The target is the DNA-binding transcriptional regulator ModE from Bacillota.

Target sequence: MTSNKLHPVLTVRFYNSEKCFGPGLARLLLCVNDLKSLRAAAASMEMAYSKAWRIVKQSEAALGFKLLLRTTGGRHGGGAVLTSEAKTLLEKYSAYVLKLEEDGQKLFEEMFNQ

Starting antibody Fv, numbered sequentially along each chain: VH: QVQLQESGPGLVKPSETLSLTCTVSGFDMFDNELHWVRQAPGKGLEWLGVIHLWMAKRYNTPFTSRLTISVDTSKNQFSLKLSSVTAADTAVYYCARTYRGTLAHWGQGTLVTVSS VL: EIVLTQSPDFQSVTPKEKVTITCRASQSVGIFLHWYQQKPDQSPKLLIKHASTLVSGIPSRFSGSGSGTDFTLTINSLEAEDAATYYCQQNEKSPYTFGQGTKLEIK

Folding the sequences together gives this model.
């Protein structure tokens, strides 16, 4: 039995032979959904716009479907909305992570008594 | 250093929508479970719902048709909207944060009165 | 929904005495039962987590025990500042629920 300061931290990533999806891309897509701009979303994460596009394109290639649709309404370029596939993936990913984190915390408490 | 602070109108008319905001500091909302809990005057505590990763949500059963919890990342805020309110929705509303498996961090609460 | 029933609803207590408050769950919550103290016009304050773990900064006169369906909060030597309402809460299963509360007053 050790200090009650020990706690689990989980990082969830999906692969199909290459990295398809993980917490960094999930956060980027959630920011796009809020801000309607990949440029604004990348800026909010202190990420270069070109890196944000590369991450999205690499994930789209690995997943086999698009995550973003460009819009002409984006301020100074970078306007984007999520595809329906991206919204579904995000909803499922978020629910999966929430369940795993809750179950993981409980398992940790049971196994380590704190 | 961790702080949560509720804000919103103290008076709401019946049948309208109650709208509250919780402003947070000292932690990143992305990796945190954020809750709304309320307490009617002279009554006990009632859990309303949780949001995690800004989109994963669970609501207490009586509220599933009326309650929306959402996040505004640009303002470090998360919000509660409760539609079609009645006098039964008069309560002190708290926002709270799960920390290491429990509701360890609470805002100070804000009273919302539903009255004509 | 898991219903938590506390006993007693109210207790008037002399300082220095031992106080015991119980919480009974309608179905097992394992160790995922927590205790809160709430003073008038204040938010709830976490005292005991996971049935028996004392939260840092909480006086050692507070203790918790139990698992499954039957839980106890004990204040071994009541201080005047312990006058408050006490709630148990479970997060084993959604929706999370609270007991109805136990109000302690000082004689």
């Amino acid at each position: 039995m050790t200090s009650n300061k020990l706690h689990p931290v989980l990082t969830v990533r999906f692969y199909n032979s290459e990295k398809c999806f993980g917490p960094g891309l999930a956060r980027l897509l959630l920011c796009v959904n809020d801000l309607k701009s990949l440029r604004a979303a990348a800026a909010s994460m202190e990420m270069a716009y070109s890196k944000a596009w590369r991450i999205v394109k690499q994930s789209e290639a690995a997943l086999g479907f698009k995550l973003l649709l460009r819009t002409t309404g984006g301020r100074h370029g970078g306007g984007a909305v999520l595809t329906s596939e991206a919204k579904t993936l995000l909803e499922k990913y978020s629910a999966y992570v929430l369940k795993l984190e809750e179950d993981g915390q409980k398992l940790f408490e049971e196994m380590f008594n704190q | 250093q961790v702080q949560l602070q509720e804000s919103g109108p103290g008076l709401v008319k019946p049948s309208e929508t109650l709208s509250l905001t919780c402003t947070v500091s000292g932690f990143d909302m992305f990796d945190n479970e954020l809750h709304w809990v309320r307490q009617a005057p002279g009554k006990g505590l009632e859990w309303l719902g949780v949001i995690h990763l800004w989109m994963a949500k669970r609501y207490n059963t009586p509220f599933t048709s009326r309650l929306t919890i959402s996040v505004d990342t640009s303002k470090n805020q998360f919000s509660l909207k409760l539609s079609s309110v009645t006098a039964a929705d008069t309560a002190v509303y708290y926002c709270a944060r799960t920390y290491r498996g429990t509701l360890a961090h609470w805002g100070q609460g804000t009273l919302v009165t539903v009255s004509s | 929904e898991i219903v938590l029933t506390q006993s007693p609803d109210f207790q008037s207590v002399t300082p220095k005495e031992k106080v015991t408050i119980t919480c009974r769950a309608s179905q097992s919550v394992g160790i995922f039962l927590h205790w809160y103290q709430q003073k008038p016009d204040q938010s709830p304050k976490l005292l005991i987590k996971h049935a028996s773990t004392l939260v840092s900064g909480i006086p050692s006169r507070f203790s918790g025990s139990g698992s499954g369906t039957d839980f106890t909060l004990t204040i071994n030597s009541l201080e005047a500042e312990d006058a408050a309402t006490y709630y148990c809460q479970q997060n084993e299963k959604s929706p999370y629920t609270f007991g109805q509360g136990t109000k302690l007053e000082i004689k």

All structures and outcomes here are computed predictions, not laboratory measurements.

## Step 1: VH 33

Q: What does VH E33R, a charge reversal in CDR-H1, do?

A: It is predicted to boost binding and is kept. Both side chains rest on target L98, but the glutamate also sits near the negative target E102. Relieving that repulsion probably explains the gain, even though VH H52 loses its hydrogen bond to target E101.

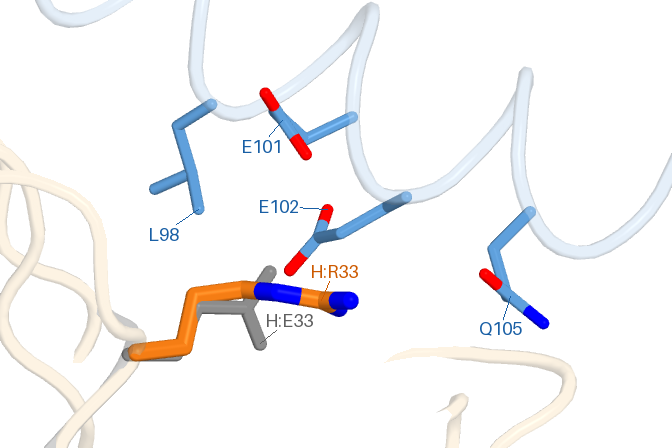
VH E33R with target L98, E101, E102 and Q105, showing the old side chain in gray, the new in orange and target residues in blue. Only one of the repeated predictions is pictured each time, with dashes for its possible hydrogen bonds; the text follows the consensus of the predictions, so the two can differ.

## Step 2: VL 30

Q: What happens when VL G30K adds a positive charge to CDR-L1?

A: Predicted binding gets a boost, so the mutation stays. Glycine makes no lasting contact, whereas lysine reaches target E110 and forms a salt bridge, the likely source of the benefit.

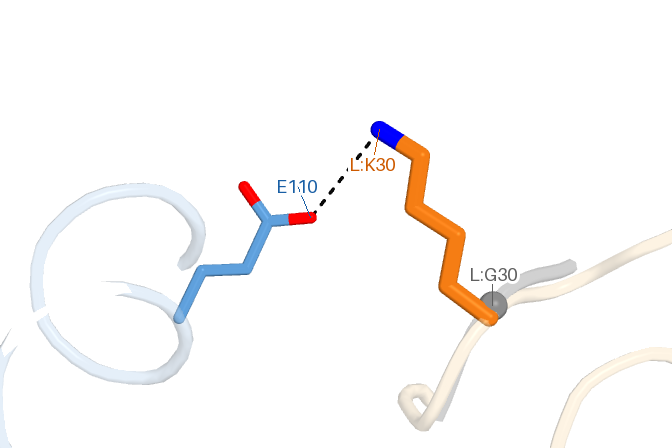
VL G30K with target E110.

## Step 3: VL 32

Q: How does VL F32S in CDR-L1 compare with the best design so far?

A: It is predicted to diminish binding sharply and is dropped. The phenylalanine ring lies against target K106, E109 and E110, while the small serine only grazes K106. The salt bridge from VL K30 also disappears, suggesting that the ring supports this whole patch.

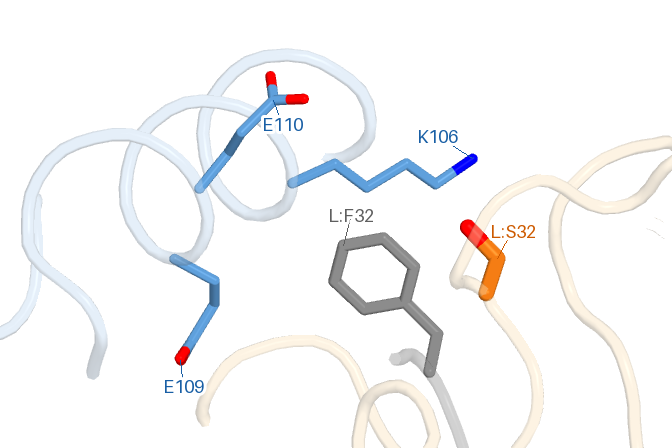
VL F32S with target K106, E109 and E110.

## Step 4: VH 54 and 101

Q: What comes of VH W54E + G101L, in CDR-H2 and CDR-H3?

A: The pair greatly diminishes predicted binding and is discarded. Tryptophan covers target R27, L30 and C31; glutamate keeps only L30 and brings a like charge near target D34. Leucine adds packing on target Q105 and K106, so losing tryptophan seems the likelier cause, though neither mutation is tested alone.

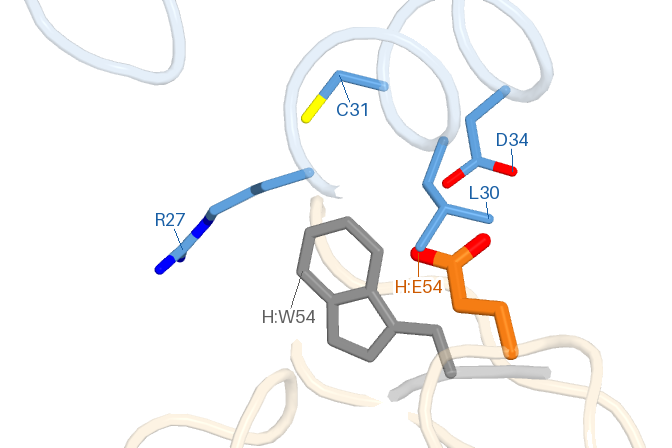
VH W54E with target R27, L30, C31 and D34.

## Step 5: VH 52

Q: What if VH H52G removes a side chain from CDR-H2?

A: Binding is predicted to diminish, so histidine stays. Its ring meets target L98 and E101, while glycine scarcely reaches L98. The antibody shifts, and VH L53 leaves target Y93 and S94 for E101. A ring here may help seat the loop.

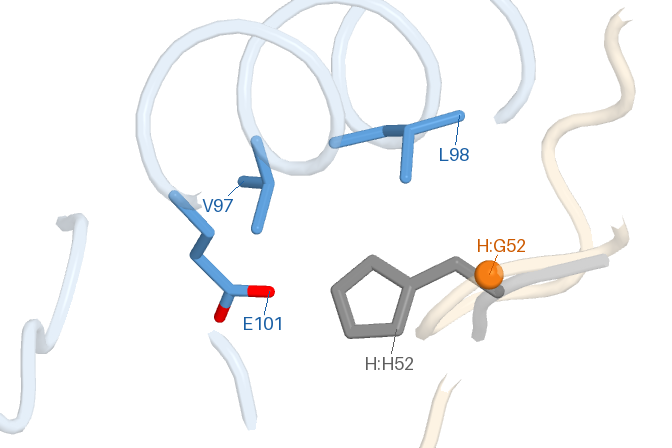
VH H52G with target V97, L98 and E101.

## Step 6: VH 58 and VL 30

Q: How does VH R58T + VL K30Y, spanning CDR-H2 and CDR-L1, fare?

A: It is predicted to diminish binding severely and is rejected. The arginine forms a salt bridge with target E102, and the lysine another with target E110. Neutral replacements can form neither, a plausible cause, but the variant cannot be placed reliably enough to show its contacts.

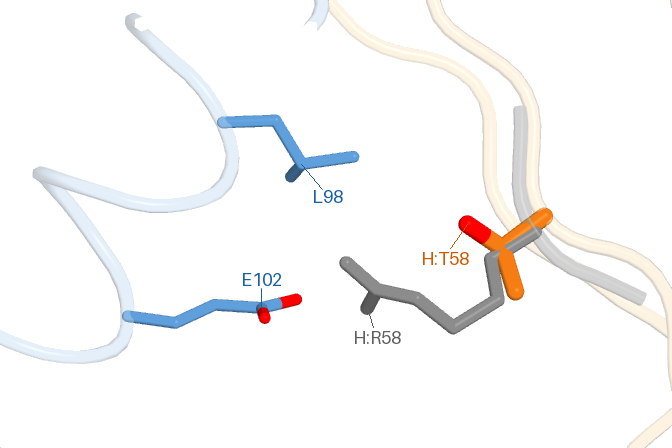
VH R58T with target L98 and E102.

## Step 7: VL 56

Q: What is the effect of VL S56G in CDR-L2?

A: Predicted binding is about the same, and serine is retained. It only brushes target T2, and glycine has no consistent contact, so this position appears to contribute little.

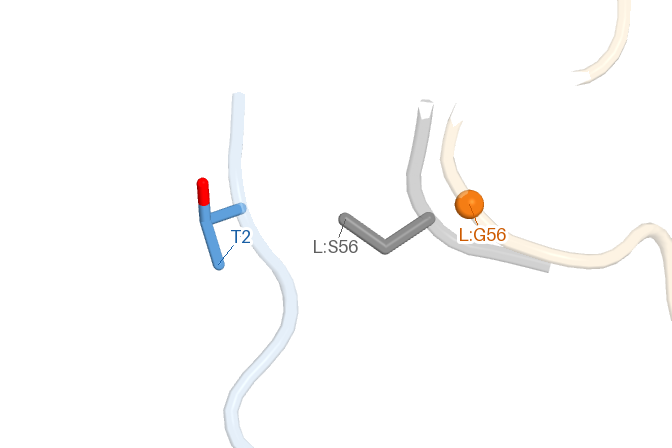
VL S56G with target T2.

## Step 8: VH 100

Q: What follows when VH R100F puts an aromatic ring in CDR-H3?

A: The mutation diminishes predicted binding and is set aside. Both residues lie against target H7, although VH R33 loses its contact with target E101. Arginine's polar tip may suit this site better, but the contacts do not settle it.

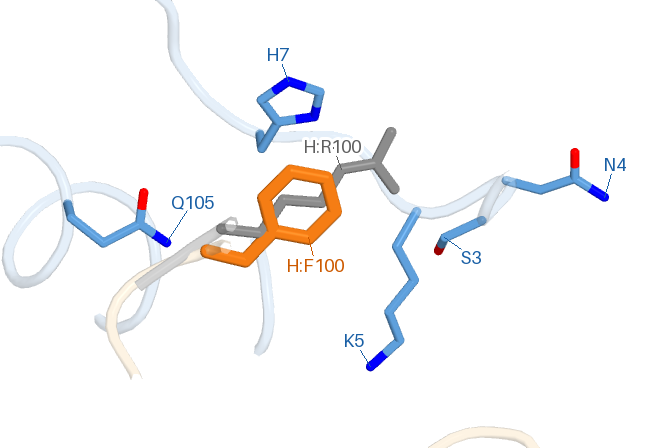
VH R100F with target S3, N4, K5, H7 and Q105.

## Step 9: VH 52 and 55

Q: How does the design respond to VH H52F + M55I in CDR-H2?

A: The pair is predicted to boost binding, giving the best design so far. Phenylalanine keeps histidine's contacts with target L98 and E101 and adds V97. Isoleucine, like methionine, touches target L30 and L90, but trades E91 for S94. More hydrophobic side chains plausibly suit this leucine- and valine-rich surface, though neither mutation can be credited alone.

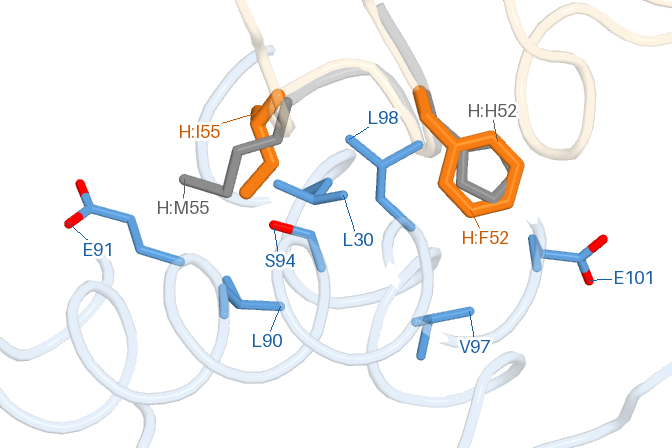
VH H52F + M55I with target L30, L90, E91, S94, V97, L98 and E101.

## Step 10: VH 30

Q: What does VH F30M do in CDR-H1?

A: Predicted binding diminishes steeply, and phenylalanine stays. Both residues lean on target R27, so the contacts hardly explain the loss. A flat ring may fit against arginine better than a flexible chain does. Framework residue VH D72 also comes near the like-charged target D34.

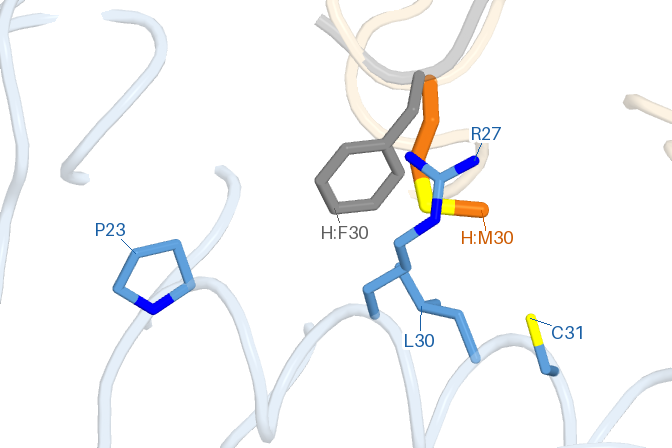
VH F30M with target P23, R27, L30 and C31.

## Step 11: VH 30 and 52

Q: What about VH F30M + F52Y, which also adds a hydroxyl to CDR-H2?

A: This is predicted to diminish binding greatly, and neither mutation is kept. Methionine still meets target R27, and tyrosine preserves the contacts with target V97, L98 and E101. Because VH F30M alone causes a large predicted loss, tyrosine's own effect is unclear.

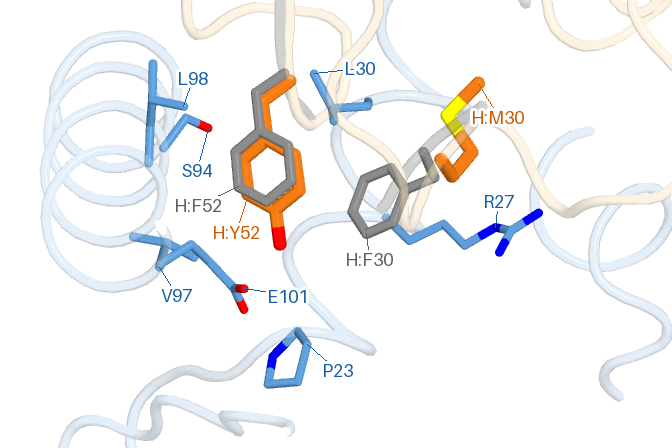
VH F30M + F52Y with target P23, R27, L30, S94, V97, L98 and E101.

## Step 12: VH 30 and 33

Q: Where does VH F30Q + R33Y in CDR-H1 lead?

A: Predicted binding is heavily diminished, so both are dropped. The pair replaces the ring on target R27 and the arginine on target L98 and E102, and the resulting complex is too uncertain to interpret. Losing the ring may be enough, but tyrosine could contribute.

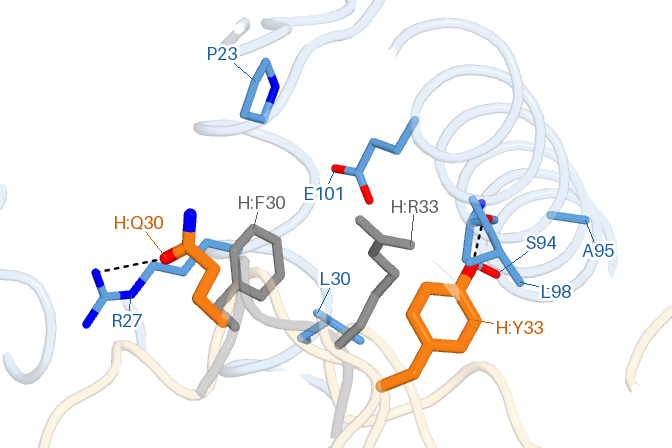
VH F30Q + R33Y with target P23, R27, L30, S94, A95, L98 and E101.

## Step 13: VL 32 and 50

Q: How does VL F32R + H50Y, in CDR-L1 and CDR-L2, turn out?

A: It is predicted to diminish binding sharply and is discarded. Arginine keeps only target K106 of phenylalanine's three partners, forming no salt bridge with E109 or E110. Tyrosine still touches target E109 but lacks histidine's hydrogen bond, and VL N91 loses its backbone hydrogen bond to target K106. As with serine, removing the ring at VL 32 probably matters.

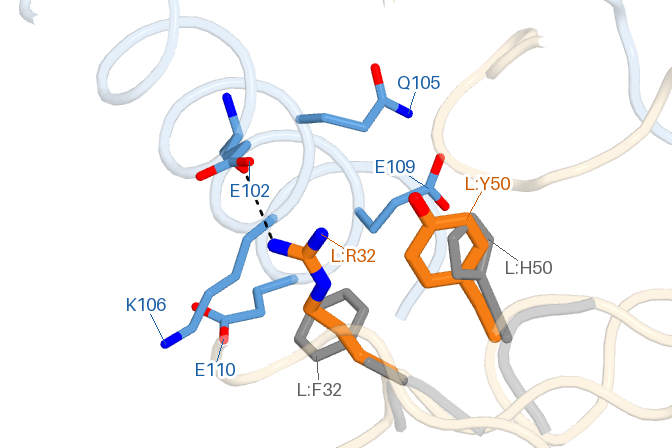
VL F32R + H50Y with target E102, Q105, K106, E109 and E110.

## Step 14: VH 30

Q: What happens when VH F30I puts a branched hydrophobic residue in CDR-H1?

A: Predicted binding diminishes greatly, so phenylalanine remains. Isoleucine also contacts target R27, leaving no lost partner to blame. Together with methionine, it suggests that hydrophobicity alone cannot replace the ring.

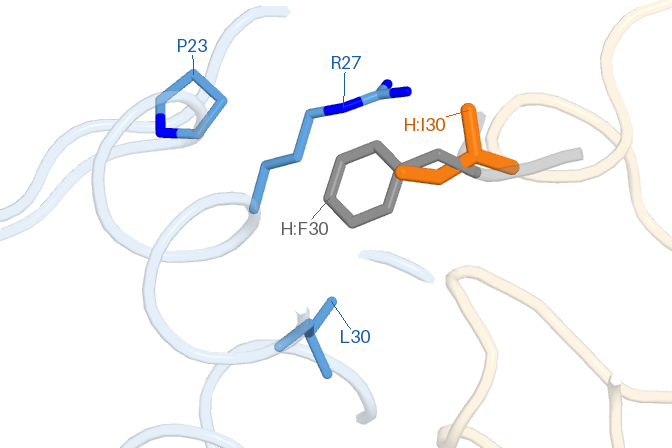
VH F30I with target P23, R27 and L30.

## Step 15: VH 53 and VL 96

Q: What results from VH L53M + VL Y96L, in CDR-H2 and CDR-L3?

A: Together they are predicted to boost binding, and both are kept. Methionine meets target Y93, S94 and V97, just as leucine does. At VL 96, tyrosine's glancing contact with target E102 is lost. Flexible methionine might fit the helix better, but the contacts reveal neither the cause nor which mutation matters.

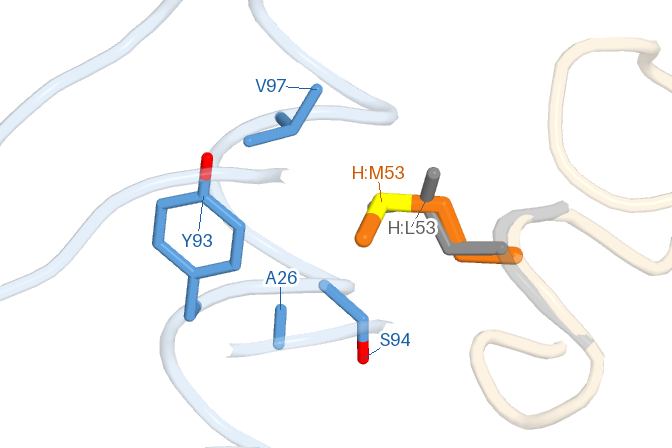
VH L53M with target A26, Y93, S94 and V97.

## Step 16: VH 33

Q: What if VH R33Q makes this CDR-H1 position neutral?

A: Predicted binding is essentially unchanged, and arginine stays. Glutamine keeps target L98 but not E102, and VH A56 loses touch with target L98. This suggests that step 1 owes more to removing a negative charge than to adding a positive one.

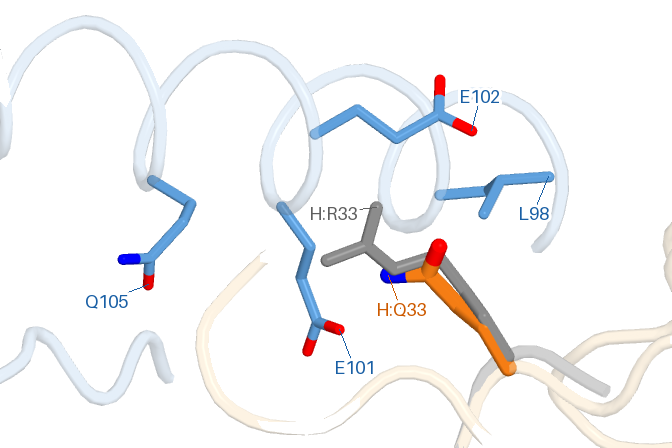
VH R33Q with target L98, E101, E102 and Q105.

## The final design

The best design overall carries VH E33R + H52F + L53M + M55I and VL G30K + Y96L. These mutations are together predicted to boost binding greatly over the start, with a confidently modelled interface.

Final sequence: VH: QVQLQESGPGLVKPSETLSLTCTVSGFDMFDNRLHWVRQAPGKGLEWLGVIFMWIAKRYNTPFTSRLTISVDTSKNQFSLKLSSVTAADTAVYYCARTYRGTLAHWGQGTLVTVSS VL: EIVLTQSPDFQSVTPKEKVTITCRASQSVKIFLHWYQQKPDQSPKLLIKHASTLVSGIPSRFSGSGSGTDFTLTINSLEAEDAATYYCQQNEKSPLTFGQGTKLEIK

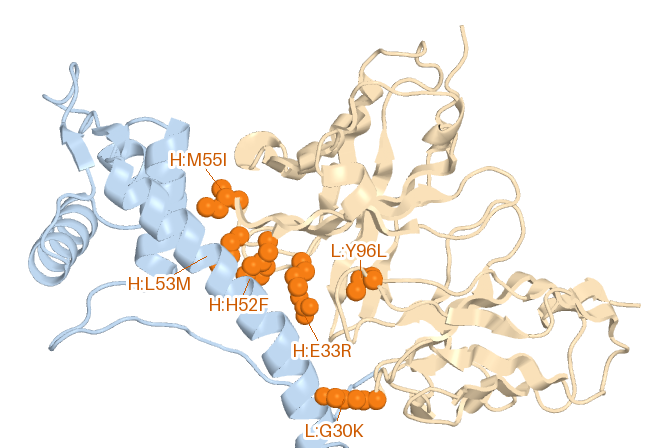
The final complex, with the target pale blue, the antibody pale orange and side chains that differ from the start as orange spheres.

## What ModE wants from a binder

The predictions favor aromatic rings at VH 30 against target R27, at VL 32 across target K106, E109 and E110, and probably at VH 54 over target R27, L30 and C31. They also favor a hydrophobic CDR-H2, with VH F52, M53 and I55 covering the helical surface around target L90, S94, V97 and L98.

Around this core, the preferred designs pair opposite charges: VL K30 with target E110 and, on less direct evidence, VH R58 with target E102. Arginine is favored over phenylalanine at VH 100, beside target H7, while VH 33 accepts arginine or glutamine. The changes to avoid are placing acidic residues near target E102 or D34, stripping the side chain from VH 52, and replacing the key rings, even with hydrophobic chains that keep the same contacts.